Substitutions in an antibody Fv against an allophanate hydrolase C-terminal domain protein

The most distinctive residue at this site was an aspartate on a loop of the target, which the starting antibody surrounded with a tyrosine, a serine and a lysine from its heavy chain. The target was an allophanate hydrolase C-terminal domain-containing protein from Streptomycetaceae. All structures and changes in binding here were computed, not measured.

Target sequence: MPRIFFNGQAMVGGPFHAKVADALIGPARTAPGYRFFSIDHSGGTDVCPGLLPDPTVDTAIEGELYDISLERLRDDVLPGEPRELELGVITLEDGSACFSMLLARGEAERGVHREITHHGGWRAYLATLGRTA

Starting Fv: VH: EVQLVESGGGLVQPKGSLKLSCAASGFTFSDYSMNWVRQAPGKGLEWVARILKKSDGYVTYYADSVKDRFTISRDDSQSMLYLQMNNLKTEDTAMYYCVRGVFVYWGQGTSVTVSS VL: DIQMTQSPASLSASVGETVTITCRASGNELIVVAWFQQKQGKSPQLLVYNTNYLADGVPSRFSGSGSGTQYSLKINSLQPEDFGSYYCQHRPPSSATFGGGTKLEIK

Folding the sequences together gives this model.
Amino acid sequence: MPRIFFNGQAMVGGPFHAKVADALIGPARTAPGYRFFSIDHSGGTDVCPGLLPDPTVDTAIEGELYDISLERLRDDVLPGEPRELELGVITLEDGSACFSMLLARGEAERGVHREITHHGGWRAYLATLGRTA
Amino acid sequence: EVQLVESGGGLVQPKGSLKLSCAASGFTFSDYSMNWVRQAPGKGLEWVARILKKSDGYVTYYADSVKDRFTISRDDSQSMLYLQMNNLKTEDTAMYYCVRGVFVYWGQGTSVTVSS
Amino acid sequence: DIQMTQSPASLSASVGETVTITCRASGNELIVVAWFQQKQGKSPQLLVYNTNYLADGVPSRFSGSGSGTQYSLKINSLQPEDFGSYYCQHRPPSSATFGGGTKLEIK
């Protein structure tokens, strides 16, 4: 069963969690070398995060690990992901790898997404906005 | 602008000791884990040791080949990385590189020769 | 720890050719891989990270790929400046493992 790292709206307490709740393994963190962005779709009311590998940083991003079949990934997860994200592979803190949605190639260079790396994770960022998950 | 400058290499006899230093500049040193990597003459790259950054508790890791003989340490106030090498063997002969975190920035290396 | 078996150990090719260097990981685990170039007398330089991302300033004729236990560095339209040694790397939290290296010589 493939594993996927969610770092945003599908996490526990998030608006899309119900789709994947049965597959939760637990909390997880990326290995060092990842940046983190907020993508704004509707003037701040429809935001989601984007994860980006970057070897010039030593930062790690909080999230959750899930055990999801390839069929479920194809049919239930990927169709709902925004165009700014693409499926890729990341390294977790324990050295293992898994699937994750990554900021699509070229999106960081557009300069339109808010860098939120220093918050360390989506929940921490939402807390600065007065929001829960 | 990121610079890593190794020093302290030289000729040493087997069972001897040597301490390597790496001076770091151009970044906030305490925010990065650090590594030593070595390369024997004409051979490939071998990772030697890592020390994690301040926020990760300065945990250290060592290659099996150097465990119990080498000690990695750092001084964040001086932006310095160190490698204390004890009980040196001829197979420790190599160029030693100071390497930042996720292996983008490498120093120029300092040469260590262990020979009787 | 996962061992990285790199092949070939040496390779000769002409300018303009396409070459592929591979690394095989010893386990069945999914990993990500980095690739380094080392020119004679110089420190290694990162070419590819996270399996298929090019480092800043690396020409687009370089590409990385892989899945499962097989990881590849491909160099299209080989140039004279591409000669040197190439290393793959896997970097777990408690170590780093380099492949044995590939010496690329230009005919």

Numbering runs sequentially along each chain, with no antibody scheme applied. Antibody residues are marked heavy or light, and the template means the best design at the time, from which each mutant was made and against which it was judged.

The aspartate was target D58. In the starting model, the heavy chain covered it and the loop leading up to it from target P55. The light chain lay across a largely nonpolar surface that included target P53, V89 and L102, and hydrogen-bonded to target Y34 and R105.

Mutant heavy Y32->F; predicted target binding was preserved. The CDR-H1 tyrosine had rested against target V57 and D58, and phenylalanine did the same, suggesting that the hydroxyl added little. Elsewhere, light R91 lost its hydrogen bond to the backbone of target P32 at no evident cost. The template stayed as it was.

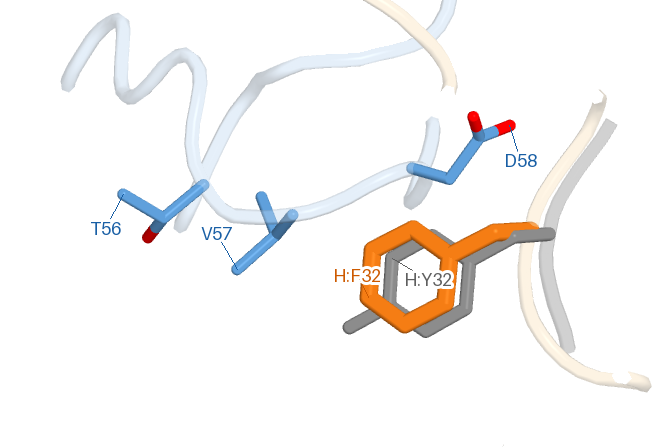
Heavy Y32->F beside target T56, V57 and D58, with the old side chain in gray, the new one in orange and target residues in blue. These views use one predicted model apiece and draw its polar contacts as dashes; the text goes by what most predictions agree on, which may be fewer bonds.

Next came light N52->F, and the predicted call was sharply reduced binding. This CDR-L2 asparagine had hydrogen-bonded to target R105 through both its backbone and its side chain. With phenylalanine, the antibody could not be placed reliably on the target. A bulky ring with no polar group was probably a poor partner for the arginine here, and the asparagine was kept.

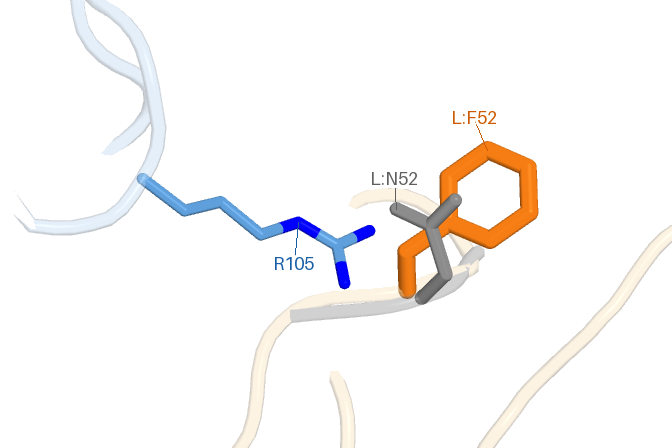
Light N52->F beside target R105.

For this binder, heavy Y32->G was predicted to be binding-neutral. Without the ring, the position lost its packing against target V57 and only grazed D58. Heavy S33 and K53 also lost hydrogen bonds to target D58, and heavy D56 came near the like-charged target E93. In exchange, heavy R100 formed a salt bridge with target D58 and heavy Y105 settled against target T56. These gains may have offset the losses, but the glycine was not adopted.

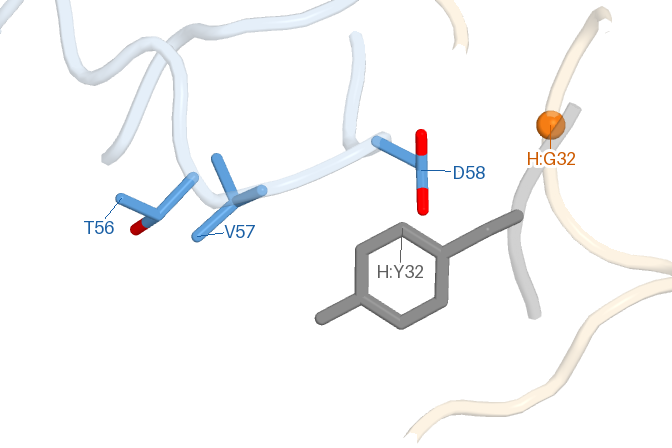
Heavy Y32->G with target T56, V57 and D58.

Mutant light Y53->L; modelled binding was greatly diminished. The CDR-L2 tyrosine had lain against target P53 and L102, whereas the leucine mutant gave no dependable complex and was dropped. Aromatic rings often stack well on proline, so hydrophobicity alone may not have replaced that flat face.

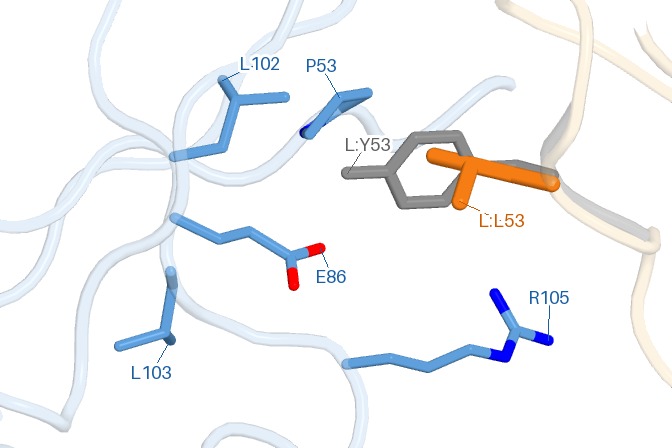
Light Y53->L among target P53, E86, L102, L103 and R105.

With heavy V104->R, the prediction was for much weaker binding. The valine, in CDR-H3, had been in contact with target P55. No convincing binding mode emerged for arginine, whose long, charged side chain was presumably hard to accommodate beside a proline that light L46 and Y49 also touched. The template kept its valine.

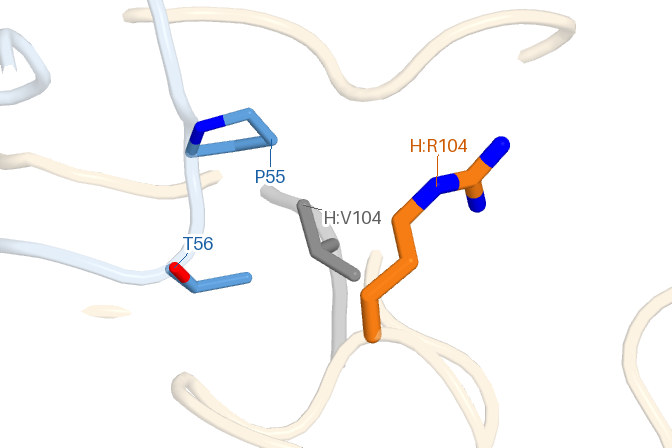
Heavy V104->R next to target P55 and T56.

In this Fv, heavy V104->S was expected to hinder binding severely. Again, valine's contact with target P55 gave way to an uncertain placement of the antibody, and the mutant was set aside. Serine is small, so crowding was an unlikely cause. Its hydroxyl may instead have been unwelcome in a nonpolar spot.

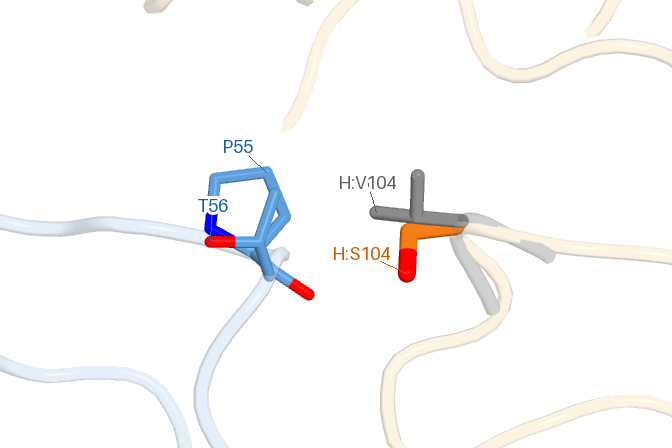
Heavy V104->S laid onto the template's pose, with target P55 and T56.

Mutant heavy Y32->D; computed binding fell steeply. Where tyrosine had covered target V57 and D58, aspartate yielded no trustworthy arrangement. Glycine had been tolerated, so losing the ring could hardly be the whole reason. Repulsion from the negative charge of target D58 was the likelier explanation, and the tyrosine stayed.

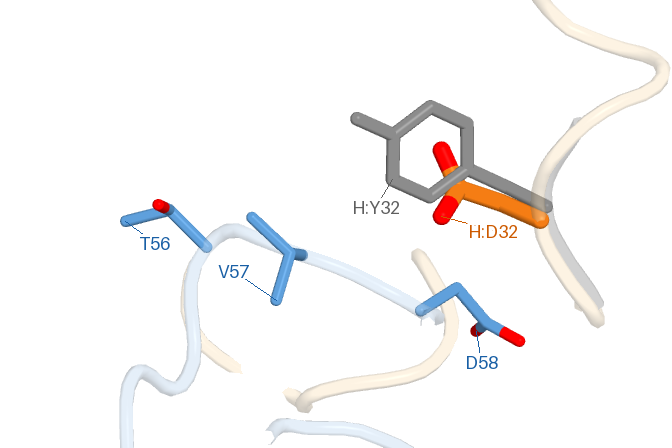
Heavy Y32->D laid onto the template's pose, with target T56, V57 and D58.

For light P92->T, the predicted call was enhanced binding. The CDR-L3 proline had only brushed target G95, while threonine packed against it. Light P93 also gained contact with target A31 and heavy K53 added packing against target D58, although light V32 lost touch with target I90. Glycine leaves room for a close approach, and removing a rigid proline may have let the antibody loop use that room. This mutant became the template.

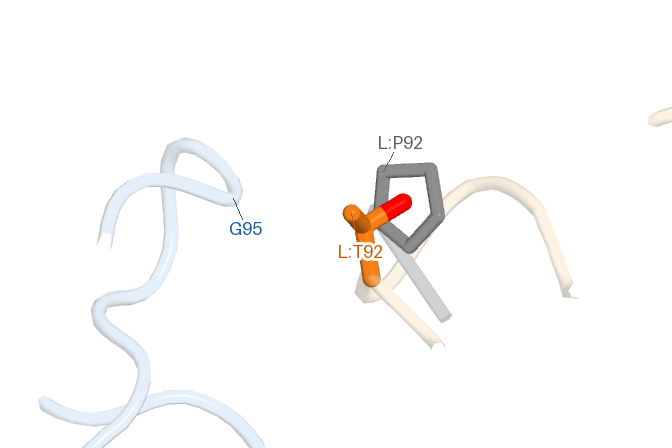
Light P92->T beside target G95.

On that template, light Y53->I was predicted to hinder binding badly. Tyrosine had been touching target P53, L102 and R105, but isoleucine reached only P53. Across the interface, heavy Y32 lost a hydrogen bond to the backbone of target T56, and heavy K53 lost its packing against target D58. Together with the leucine result, this suggested that branched aliphatic side chains lacked the reach and shape of the tyrosine, which was retained.

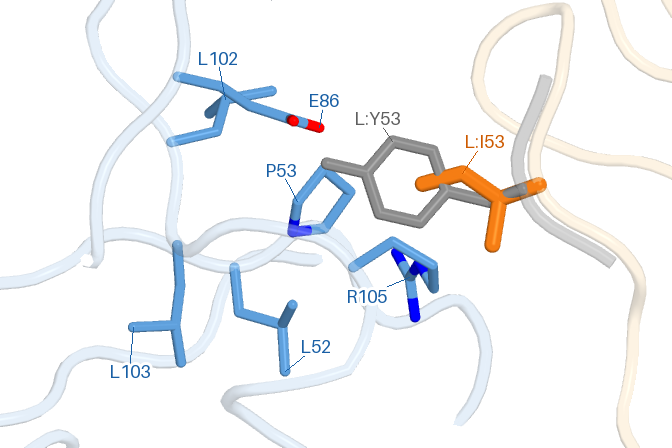
Light Y53->I with nearby target residues, including P53, L102 and R105.

Mutant light L30->V; predicted binding was much diminished. The CDR-L1 leucine had nestled against a patch formed by target V89, A97 and C98. Valine, one carbon shorter, merely skimmed target V89 and A97, and light P93 came away from target A31. New packing of heavy V102 on target P32 and light V32 on target I90 did not make up for it. Leucine's length appeared to matter, and it stayed.

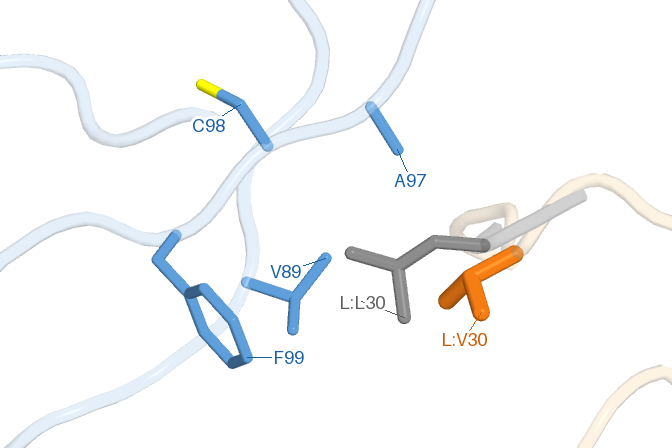
Light L30->V facing target V89, A97, C98 and F99.

Then came heavy V104->A, for which the computed result was stronger binding. In the template, valine touched both target P55 and T56. Alanine kept those contacts, and the neighbouring heavy Y105 gained packing against target T56, perhaps because the smaller side chain let the loop sit closer. Read alongside arginine and serine, this pointed to a position suited to something both small and nonpolar. The alanine joined light T92 in the template.

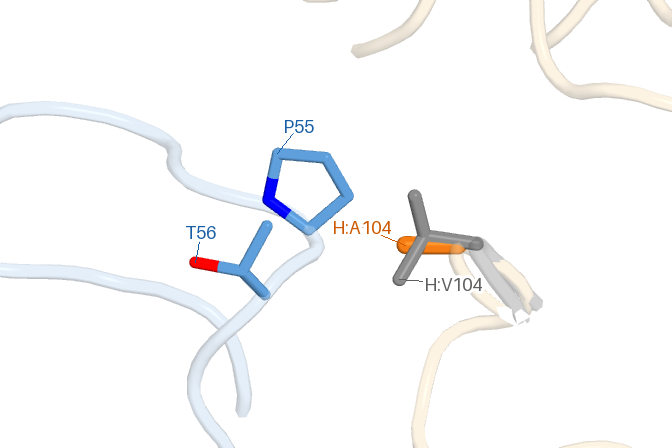
Heavy V104->A next to target P55 and T56.

For this binder, heavy Y32->H made little difference to predicted binding. Tyrosine had hydrogen-bonded to the backbone of target T56 and leaned on V57 and D58. Histidine kept only the contact with target D58, while light V32 regained target I90. As with phenylalanine and glycine, the tyrosine's particular contacts seemed dispensable. The template was unchanged.

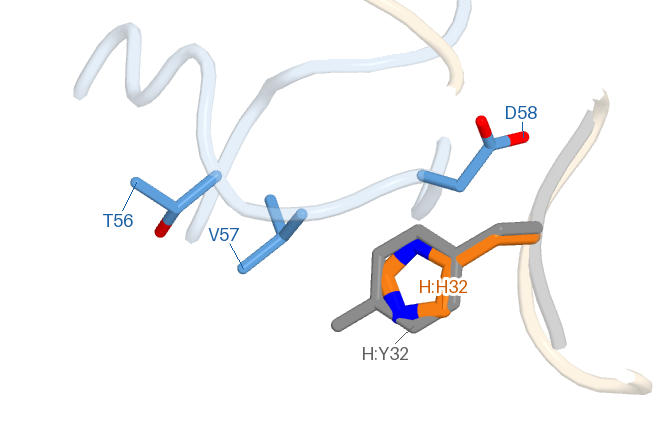
Heavy Y32->H with target T56, V57 and D58.

Mutant heavy G101->K; modelled binding dropped sharply. This CDR-H3 glycine had made only glancing contact with target D58. A lysine near an aspartate could in principle form a salt bridge, but the mutant had no well-defined position on the target. There may have been no room for the side chain, or the loop may have needed glycine's backbone freedom. The substitution was discarded.

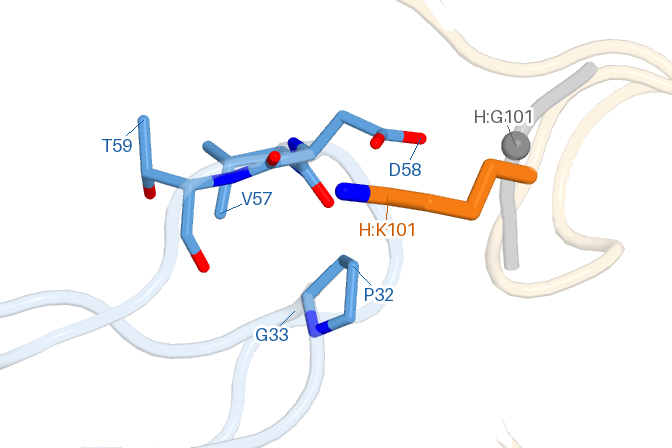
Heavy G101->K laid onto the template's pose, with target P32, G33, V57, D58 and T59.

On light R91->N, the predicted call was improved binding. The CDR-L3 arginine had hydrogen-bonded to the backbone of target P32, whereas asparagine gave up that bond and scarcely reached target T91. The contacts did not explain the gain. The asparagine was carried forward with light T92 and heavy A104.

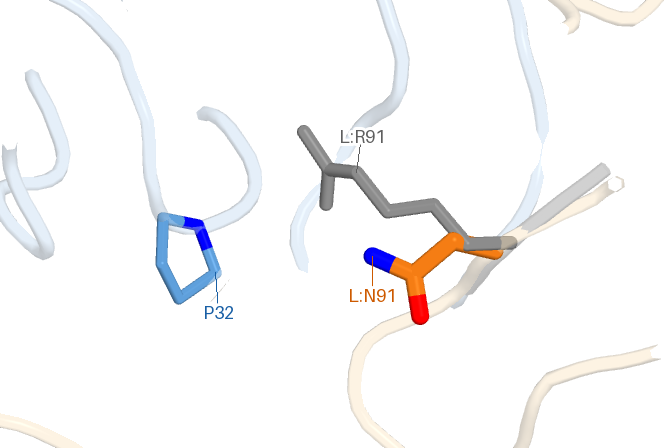
Light R91->N near target P32.

In this background, heavy D56->E was expected to be neutral for binding. The CDR-H2 aspartate had formed a salt bridge with target R29 while sitting close to the like-charged target D58. Glutamate kept the bridge but approached target E93 instead, apparently trading one repulsion for another. It was not taken up.

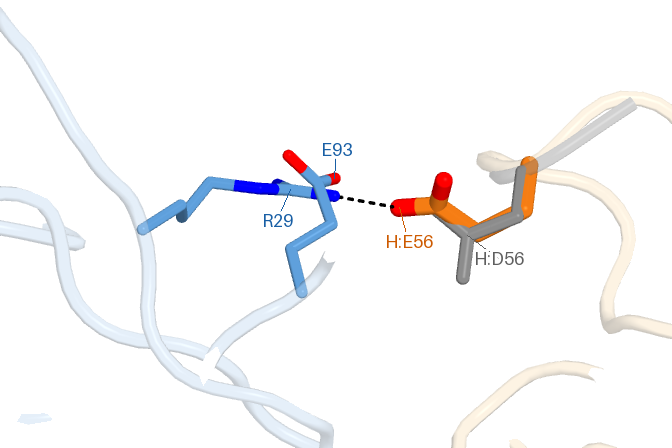
Heavy D56->E with target R29 and E93.

Mutant light Y49->R; predicted target binding was heavily diminished. This framework tyrosine had packed against target P53 and P55, and with arginine no reliable complex was found. A flexible, charged side chain was probably a poor replacement for a ring lying against prolines, and the template kept the tyrosine.

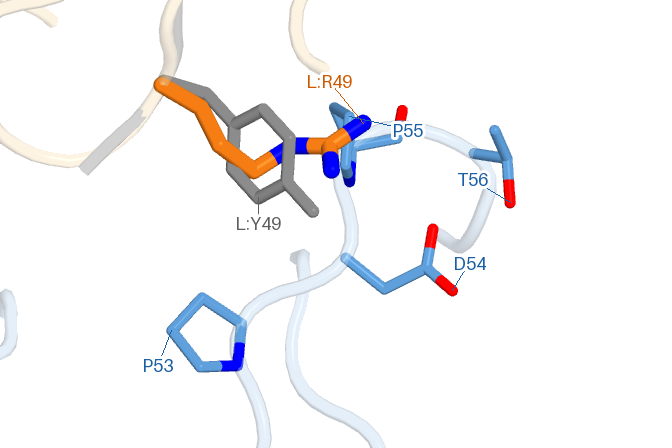
Light Y49->R laid onto the template's pose, with target P53, D54, P55 and T56.

The best design overall carried light P92->T, heavy V104->A and light R91->N. It was predicted to bind far better than the starting Fv, and its interface was modelled with confidence.

Final Fv: VH: EVQLVESGGGLVQPKGSLKLSCAASGFTFSDYSMNWVRQAPGKGLEWVARILKKSDGYVTYYADSVKDRFTISRDDSQSMLYLQMNNLKTEDTAMYYCVRGVFAYWGQGTSVTVSS VL: DIQMTQSPASLSASVGETVTITCRASGNELIVVAWFQQKQGKSPQLLVYNTNYLADGVPSRFSGSGSGTQYSLKINSLQPEDFGSYYCQHNTPSSATFGGGTKLEIK

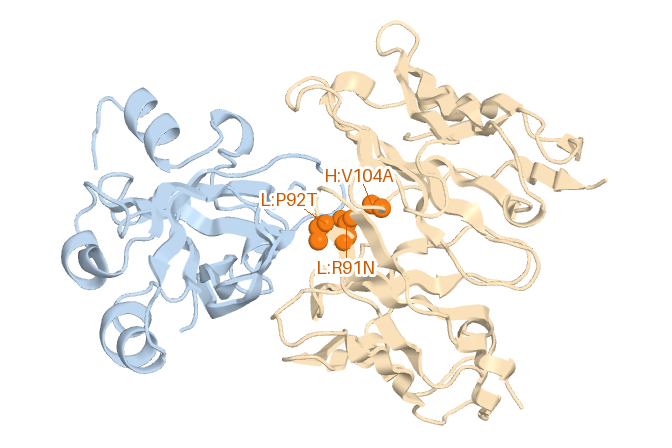
The whole final complex, with the target in pale blue, the antibody in pale orange and the side chains that differ from the start as orange spheres.

Overall, the predictions favored a light chain that closely matched the target's nonpolar surface. That meant tyrosines at light 49 and 53 against target P53, P55 and L102, and a leucine at light 30 long enough to reach target V89, A97 and C98. They also favored a hydrogen-bonding asparagine at light 52 for target R105, threonine over proline at light 92 beside target G95, and asparagine over arginine at light 91.

On the heavy chain, they favored a small nonpolar residue at 104 against target P55 and T56, and glycine over lysine at 101. Heavy S33 and K53 supplied polar partners for target D58, though neither was varied. Heavy 56 accepted either acidic residue opposite target R29, and heavy 32 tolerated aromatic residues or glycine. The things to avoid, by these predictions, were a negative charge at heavy 32, polar or charged side chains at heavy 104, a bulky nonpolar ring at light 52, a shorter side chain at light 30, and the loss of the aromatic ring at light 49 or 53.